The starting design was a 63-residue minibinder with three helices, modeled against a histidine kinase from Mucilaginibacter (the sequence may cover only one domain). All structures and outcomes described here were computational predictions, and none came from an assay.

Target sequence: MQKGALQIKRMTNMINGFLNISRLESGKIHIDKQEFDLCELILEAIEETQLIFGSHEIHFDGCPLIRLNADRDKIESVISNFISNAIKYSPKAKDVYVMCKTEDQKVVVSVKDEGMGIEPGDLERIFDRYYRVESNHTRHISGFGIGLYLSSEIIERHGGKVWAESQSGIGSVFHFSLPLDTGDA

Starting design: SPMAEYLRRKLREVEAAKDDPLALFRADQLLEYVEFNAGRAMSREEAEEIAREVRDYVRRRFQ

In silico complex, binder last:
């Protein structure tokens, strides 16, 4: 008997329902900005995710002093989500790289993996609400699969952008940017 | 196991933050952490129990 197939169907139905609920809740996301050291936040996110994902090594060479005016807890959640996605798609390659730089009055944070990569058709849609990558490889990965969508909502509400670069068989880089010179709220 | 205790504590923190607009995001992260550690830092039985606890929370919160 296929109890596992029934569980997957029930989980898929829950995910669809949660994506609808998440869309409604994302319209209510309040951004509570405060000034903080971005490098310190990145190190905190790495420390926690390194504890969770002991099979991987998360590398960060630091960054210039960057005082960010943003919602610290929500930005931490985005960083953690990018790290966990890098690990999820890199089961054999065990190194993940976090990078941070400034350019043109914004900061860009990047998370690189050397994993399986993302097919071009999926790459354009991984931040869309309601988008789920379904394949035999990912069918047994649990969770609701809403992290990238909600991460993009958080970043966009800060006036930033999310994007990714990937090559199948080589790896992926996930990026977000935030303005350093915030307008009046 | 220590990982199981840690993840249950994180779930209690999520439950305690009653008006957190990221509650679904955090529950989703917990399920990914549980699945990653099933058969590694905790038994598969522990992972199944915690995953059930997270899903039950989501049903109560968003029902």
């Amino acid at each position: 008997m296929q109890k596992g197939a029934l569980q997957i169907k029930r989980m898929t139905n829950m995910i669809n329902g949660f994506l609808n609920i998440s869309r409604l809740e994302s319209g209510k996301i309040h951004i509570d900005k405060q000034e903080f050291d971005l490098c310190e936040l990145i190190l905190e996110a790495i420390e926690e995710t390194q504890l969770i994902f002991g099979s991987h090594e998360i590398h960060f060479d630091g960054c210039p002093l960057i005082r960010l005016n943003a919602d610290r807890d929500k930005i931490e959640s985005v960083i953690s989500n990018f790290i966990s996605n890098a690990i999820k798609y890199s089961p054999k390659a065990k190194d993940v790289y976090v990078m941070c730089k400034t350019e043109d009055q914004k900061v860009v944070v990047s998370v690189k993996d050397e994993g399986m990569g993302i097919e071009p058709g999926d790459l354009e849609r991984i931040f869309d609400r309601y988008y789920r990558v379904e394949s035999n490889h990912t069918r047994h990965i649990s969770g609701f699969g809403i992290g990238l969508y909600l991460s993009s909502e958080i970043i966009e509400r800060h006036g930033g952008k999310v994007w990714a670069e990937s090559q199948s068989g080589i790896g992926s880089v996930f990026h977000f940017s935030l303005p350093l010179d915030t307008g009046d709220a | 196991s220590p990982m199981a205790e840690y993840l249950r504590r994180k779930l209690r923190e999520v439950e305690a933050a009653k008006d957190d607009p990221l509650a679904l995001f955090r529950a989703d992260q917990l399920l990914e952490y549980v699945e990653f550690n099933a058969g590694r830092a905790m038994s598969r039985e522990e992972a199944e129990e915690i995953a059930r606890e997270v899903r039950d929370y989501v049903r109560r919160r968003f029902q």

Helix 2 of the binder formed most of the interface. At its beginning, P21 and L22 rested on target I29, K74 and I154, while F25 packed against target S77, N81, G147 and L150. Binder L24, D28 and L31 met the target loop spanning G143 to I146, where D28 hydrogen-bonded to the backbone. Farther along, binder Y33 and F36 lay against target F53. From helix 1, Y6 and K10 engaged target E48, and helix 3 leaned on target M14, F18, I21 and F144. All replacements below were made in the binder, each step starting from the best design up to that point, called the working design.

## Step 1: positions 32 and 36

Carrying E32→D + F36→Y, the design was predicted to bind more strongly than the starting one. In helix 2, E32 had only grazed the target, whereas the shorter D32 formed a salt bridge with target K88. Y36 kept the packing of F36 against target F53 and I87, extended it to I52 and H56, and hydrogen-bonded to H56 and to the backbone of S55 and H56. Tyrosine plausibly suited this site because it offered a ring to the nonpolar side chains and a hydroxyl to the polar groups beside them. The step did not separate the two replacements, and both entered the working design.

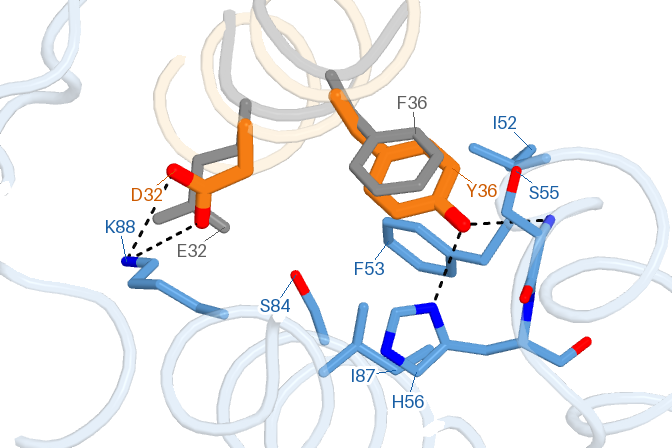
E32→D + F36→Y near target F53, S55, H56, I87 and K88, with old side chains in gray, new ones in orange and target residues in blue. Throughout, dashed lines are the polar contacts of just the one model drawn; the text counts only contacts that most of the models share.

## Step 2: position 38

A38→F was evaluated, and the predicted verdict was a loss. A38, in a binder loop, had made only marginal contact with target I141. The phenylalanine packed instead on target G4, A5 and I8, and the pose shifted. Helix 3 picked up contacts, but binder D28 lost its hydrogen bonds to the backbone of target G145, I146 and G147. The bulky ring therefore seemed to gain peripheral packing at the expense of central polar contacts. Alanine was retained.

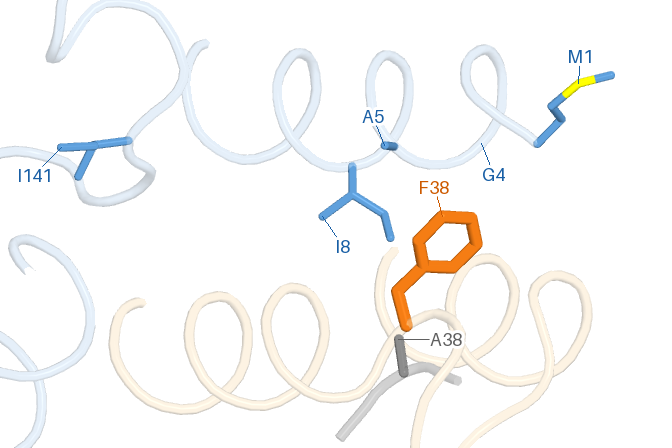
A38→F with target G4, A5, I8 and I141.

## Step 3: positions 28 and 62

When D28→N + F62→L was modeled, the complex was destabilized. D28 had hydrogen-bonded along the target backbone from F144 to G147, but N28 merely packed on I146. Neighboring binder residues L24 and L31 also lost packing against this loop. In helix 3, L62 still touched target F18, as F62 had. A carboxylate can accept hydrogen bonds from a run of backbone NH groups, and an amide does this less well. That made position 28 the likelier cause, although neither replacement was tested alone. Both were discarded.

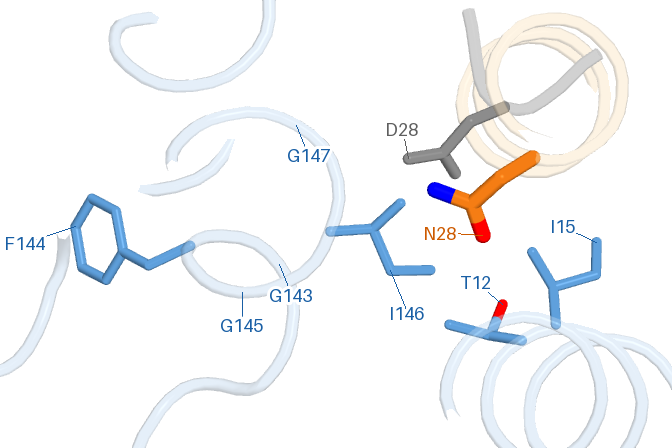
D28→N beside the target loop from G143 to G147.

## Step 4: position 32

With D32→N, the binder was expected to perform about as well as the working design. The neutral amide gave up the salt bridge to target K88 and only brushed S84, K88 and G143. Binder E35 also lost its contacts with target R139 and I141. The charge at position 32 thus appeared dispensable, which pointed indirectly to Y36 as the more important part of step 1. D32 stayed.

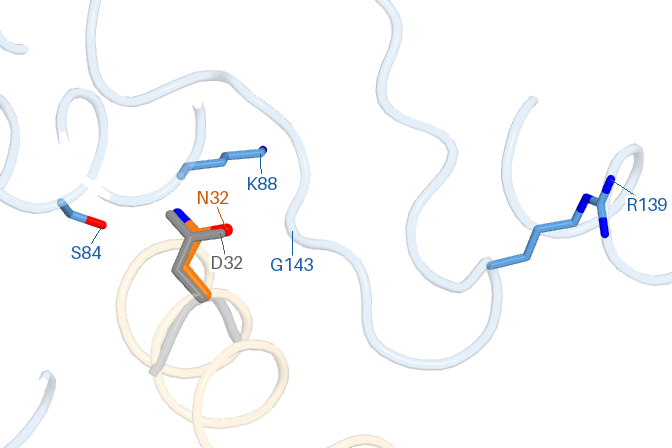
D32→N with target S84, K88, R139 and G143.

## Step 5: position 33

The predicted verdict on Y33→I was neutral. Isoleucine packed on target I52 and F53 just as tyrosine had, suggesting that this helix 2 position needed a nonpolar surface but not necessarily a ring. Elsewhere, binder D19 gained a salt bridge with target K74 and binder R26 lost its hydrogen bond to target S77, with no net benefit. The working design kept Y33.

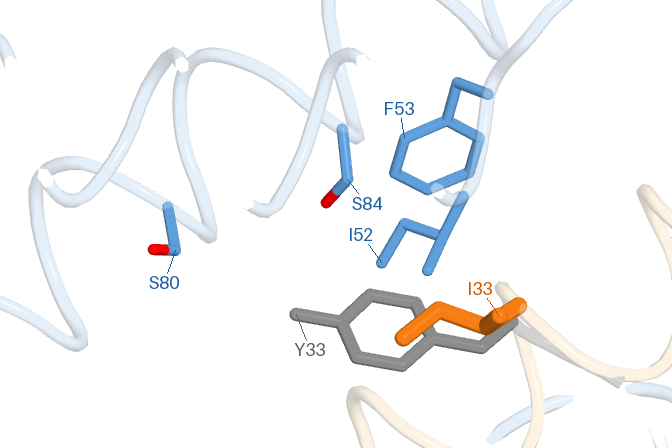
Y33→I with target I52, F53, S80 and S84.

## Step 6: position 6

Modeling Y6→I left the stability of the complex essentially unaffected. From helix 1, Y6 had hydrogen-bonded to target E48 and packed on I52. The shorter isoleucine, lacking a hydroxyl, lost the bond and scarcely reached I52, although binder M3 now packed on that residue. The tyrosine contacts seemed either minor or easily compensated. The replacement was not adopted.

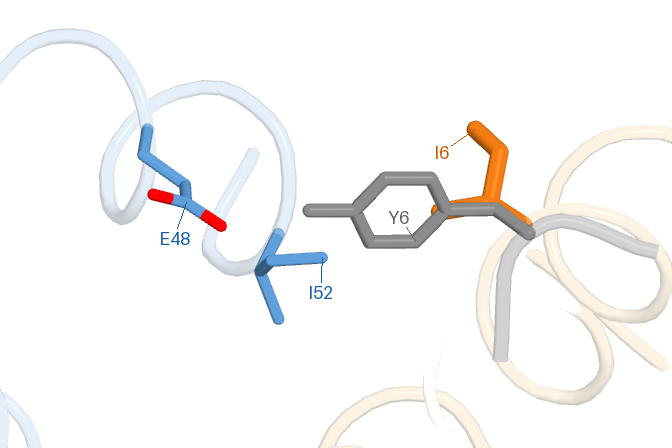
Y6→I with target E48 and I52.

## Step 7: position 36

Carrying Y36→T, the design was predicted to be a far weaker binder. Y36 had bridged target I52, F53, H56 and I87 while hydrogen-bonding at S55 and H56. Threonine retained only the packing on F53. It also has a hydroxyl, but presumably held it too close to the helix to reach those partners, and it had no ring to fill the space. A new salt bridge between binder E35 and target K88 did not make up the difference. Y36 was retained.

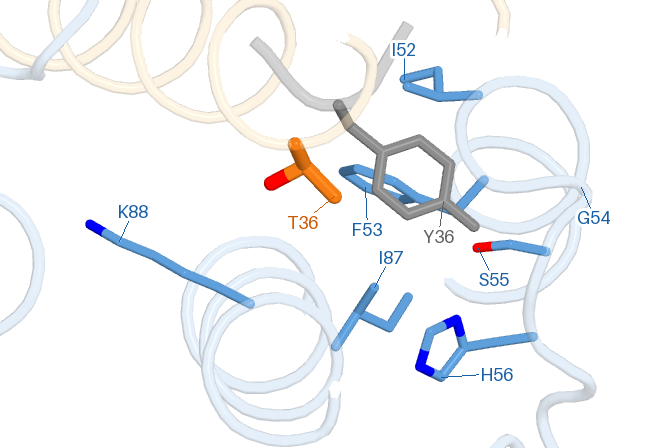
Y36→T with target I52, F53, S55, H56 and I87.

## Step 8: position 21

P21→V was assessed, and the prediction was a gain. At the start of helix 2, proline had packed on target K28 and I29, whereas valine packed on I29 and K74. Its branched, nonpolar side chain may have fitted better between the isoleucine and the aliphatic part of the lysine. Nearby, binder D19 formed a salt bridge with target K74, binder L22 met target D73, and binder F25 reached target V78. The same additions had accompanied the neutral result of step 5, so they were unlikely to explain the gain alone. V21 joined the working design.

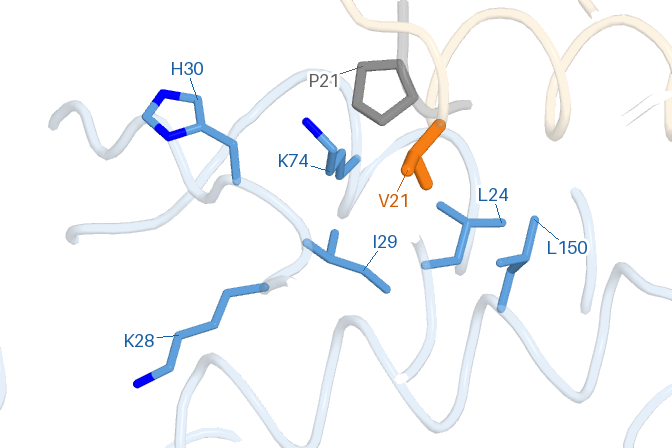
P21→V with target K28, I29, H30 and K74.

## Step 9: position 29

When Q29→F was modeled, the complex was about as stable as before. Q29, in helix 2, had packed on target N81 and hydrogen-bonded to S84. Phenylalanine lost that bond but lay across target S77, S80 and N81, and binder D32 took up a hydrogen bond to S84. These small polar residues probably offered the ring little hydrophobic reward. Q29 remained.

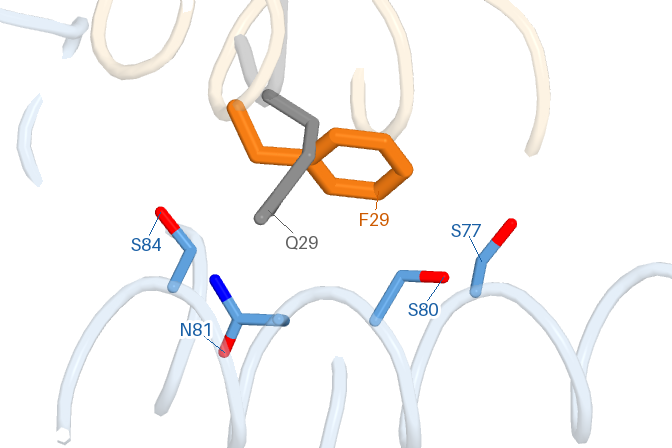
Q29→F with target S77, S80, N81 and S84.

## Step 10: position 3

With M3→I, predicted binding was little different from that of the working design. Methionine, near the beginning of helix 1, had only skimmed target L51 and I52, and isoleucine only skimmed L51. Exchanging nonpolar side chains at the rim apparently mattered little. Binder Y36 lost some contact with target H56 and I87 without an evident penalty. The replacement was set aside.

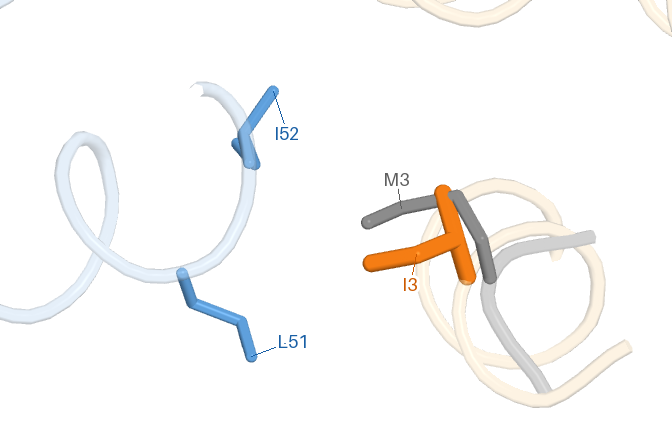
M3→I with target L51 and I52.

## Step 11: positions 31 and 59

For L31→Q + R59→F, the predicted verdict was a large loss. The variant could not be placed reliably on the target, so its contacts could not be read. In the working design, L31 of helix 2 packed on target G143 and F144, and R59 of helix 3 on target F18. A polar amide may have been a poor substitute for leucine against F144, or the rigid ring at position 59 may have fitted badly. The step could not distinguish these possibilities, and neither replacement was kept.

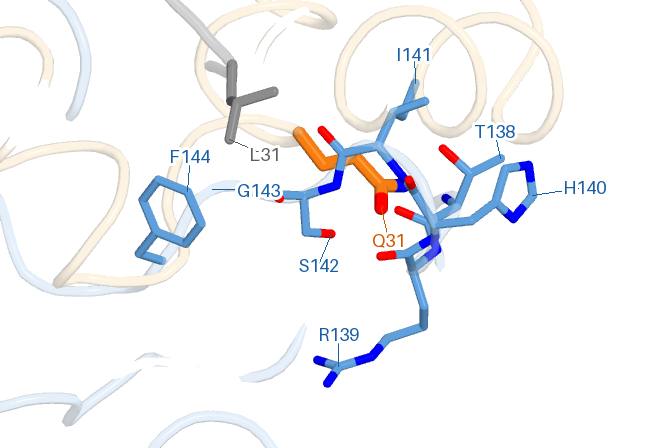
L31→Q, laid onto the pose of the earlier design, beside the target loop from T138 to F144.

## Step 12: positions 26 and 55

In the model of R26→K + R55→K, the complex was neither clearly stabilized nor destabilized. In helix 2, K26 exchanged the arginine's salt bridge with target D73 for one with E76, so either cation found an acidic partner. In helix 3, R55 had packed on target I141 and hydrogen-bonded to the backbone of H140 and S142, whereas K55 packed on F144. The new contacts may have roughly offset the old ones. Both arginines stayed.

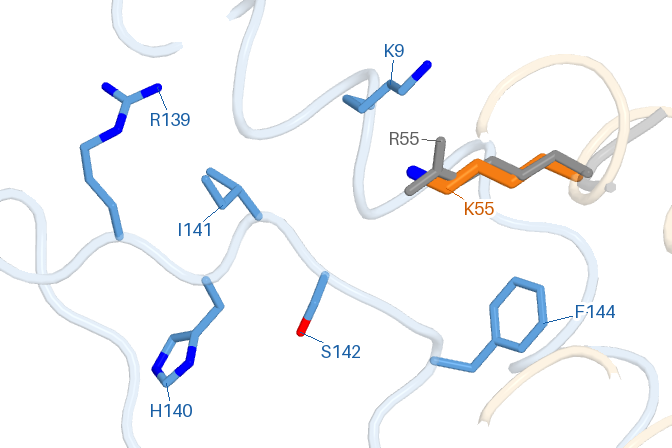
R55→K with target H140, I141, S142 and F144.

## Step 13: position 19

Carrying D19→L, the binder was expected to be weaker than the working design. D19, in the loop before helix 2, had formed a salt bridge with target K74, and leucine found no consistent partner. Binder V21 also lost its packing on K74, and binder R26 its salt bridge with target D73. The aspartate may have helped seat this end of the helix against a charged patch, a role a nonpolar side chain could not fill. D19 was retained.

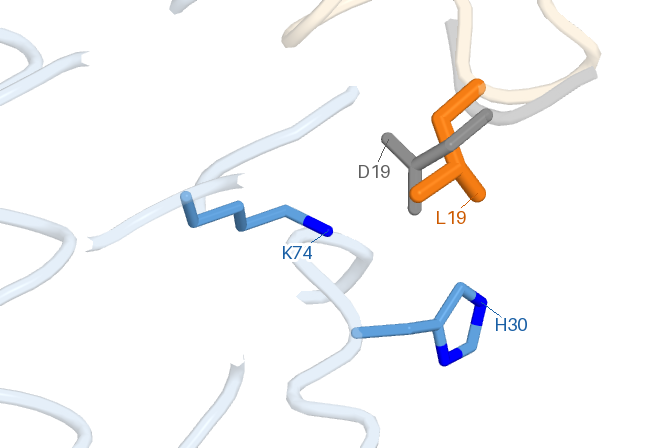
D19→L with target H30 and K74.

## Step 14: positions 35 and 55

E35→R + R55→Y was evaluated, and the predicted verdict was neutral. Despite the reversed charge, R35 in helix 2 kept the packing on target I141 and added R139, suggesting that the length of the side chain mattered more than its sign. Y55 preserved a hydrogen bond to the backbone of target S142, lost the one to H140, and moved its packing from I141 to I8 and F144. Opposing effects of the two replacements could not be excluded. The working design was unchanged.

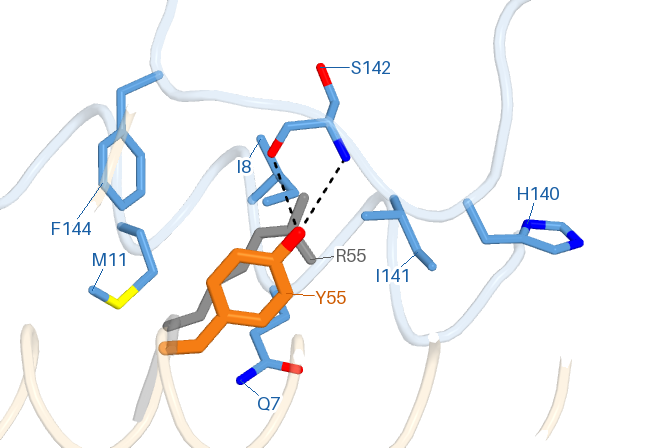
R55→Y with target I8, H140, I141, S142 and F144.

## Step 15: positions 6 and 55

When Y6→L + R55→L was modeled, stability was again much the same. L6 lost the hydrogen bond to target E48 and made only glancing contact with L51 and I52, much like isoleucine in step 6. L55 gave up the arginine's backbone hydrogen bonds but packed on target M11, T12, I15 and F144. Position 55 thus seemed able to use either the polar loop backbone or the adjacent, largely nonpolar surface. Neither replacement was carried forward.

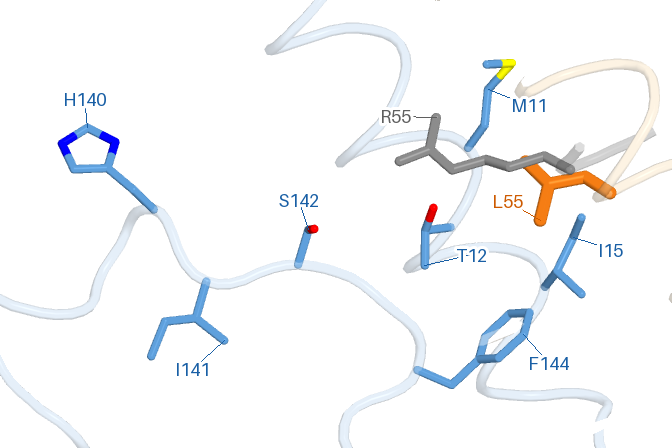
R55→L with target M11, T12, I15, H140, S142 and F144.

## The resulting design

The best design overall was that of step 8, carrying P21→V + E32→D + F36→Y. It was predicted to bind far better than the starting design, and its interface was modeled with confidence.

Final design: SPMAEYLRRKLREVEAAKDDVLALFRADQLLDYVEYNAGRAMSREEAEEIAREVRDYVRRRFQ

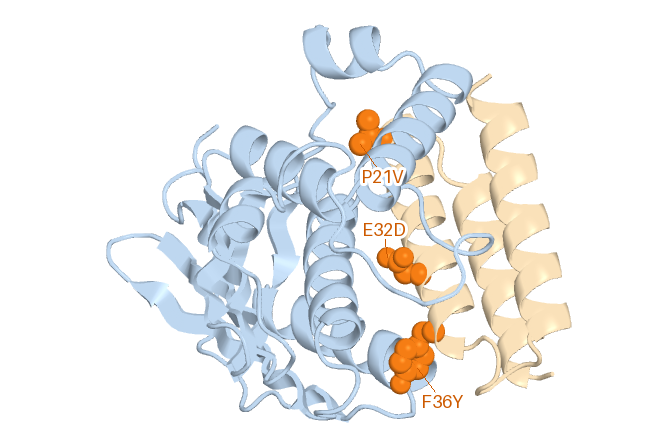
The whole final complex, with the target in pale blue, the binder in pale orange and the side chains that differ from the start as orange spheres.

## What the target favored

The predictions favored an interface carried by binder helix 2. At one end, position 36 called for a large aromatic residue, best a tyrosine that packed on target F53 and I87 and hydrogen-bonded at S55 and H56. At the other, valine at position 21 and aspartate at position 19 suited target I29 and K74. Between them, the favored designs kept D28 against the backbone of target F144 to G147 and L31 against G143 and F144, although both were replaced only in pairs. Binder L24 and F25 also packed against the target but were never varied.

Binder positions 3, 6, 26, 29, 32, 33, 35 and 55 tolerated the replacements tried, without predicted gain. The predictions argued against a small side chain at position 36, a nonpolar one at position 19 and a bulky ring at position 38. Less certainly, they also disfavored removing the charge at position 28 or making position 31 polar.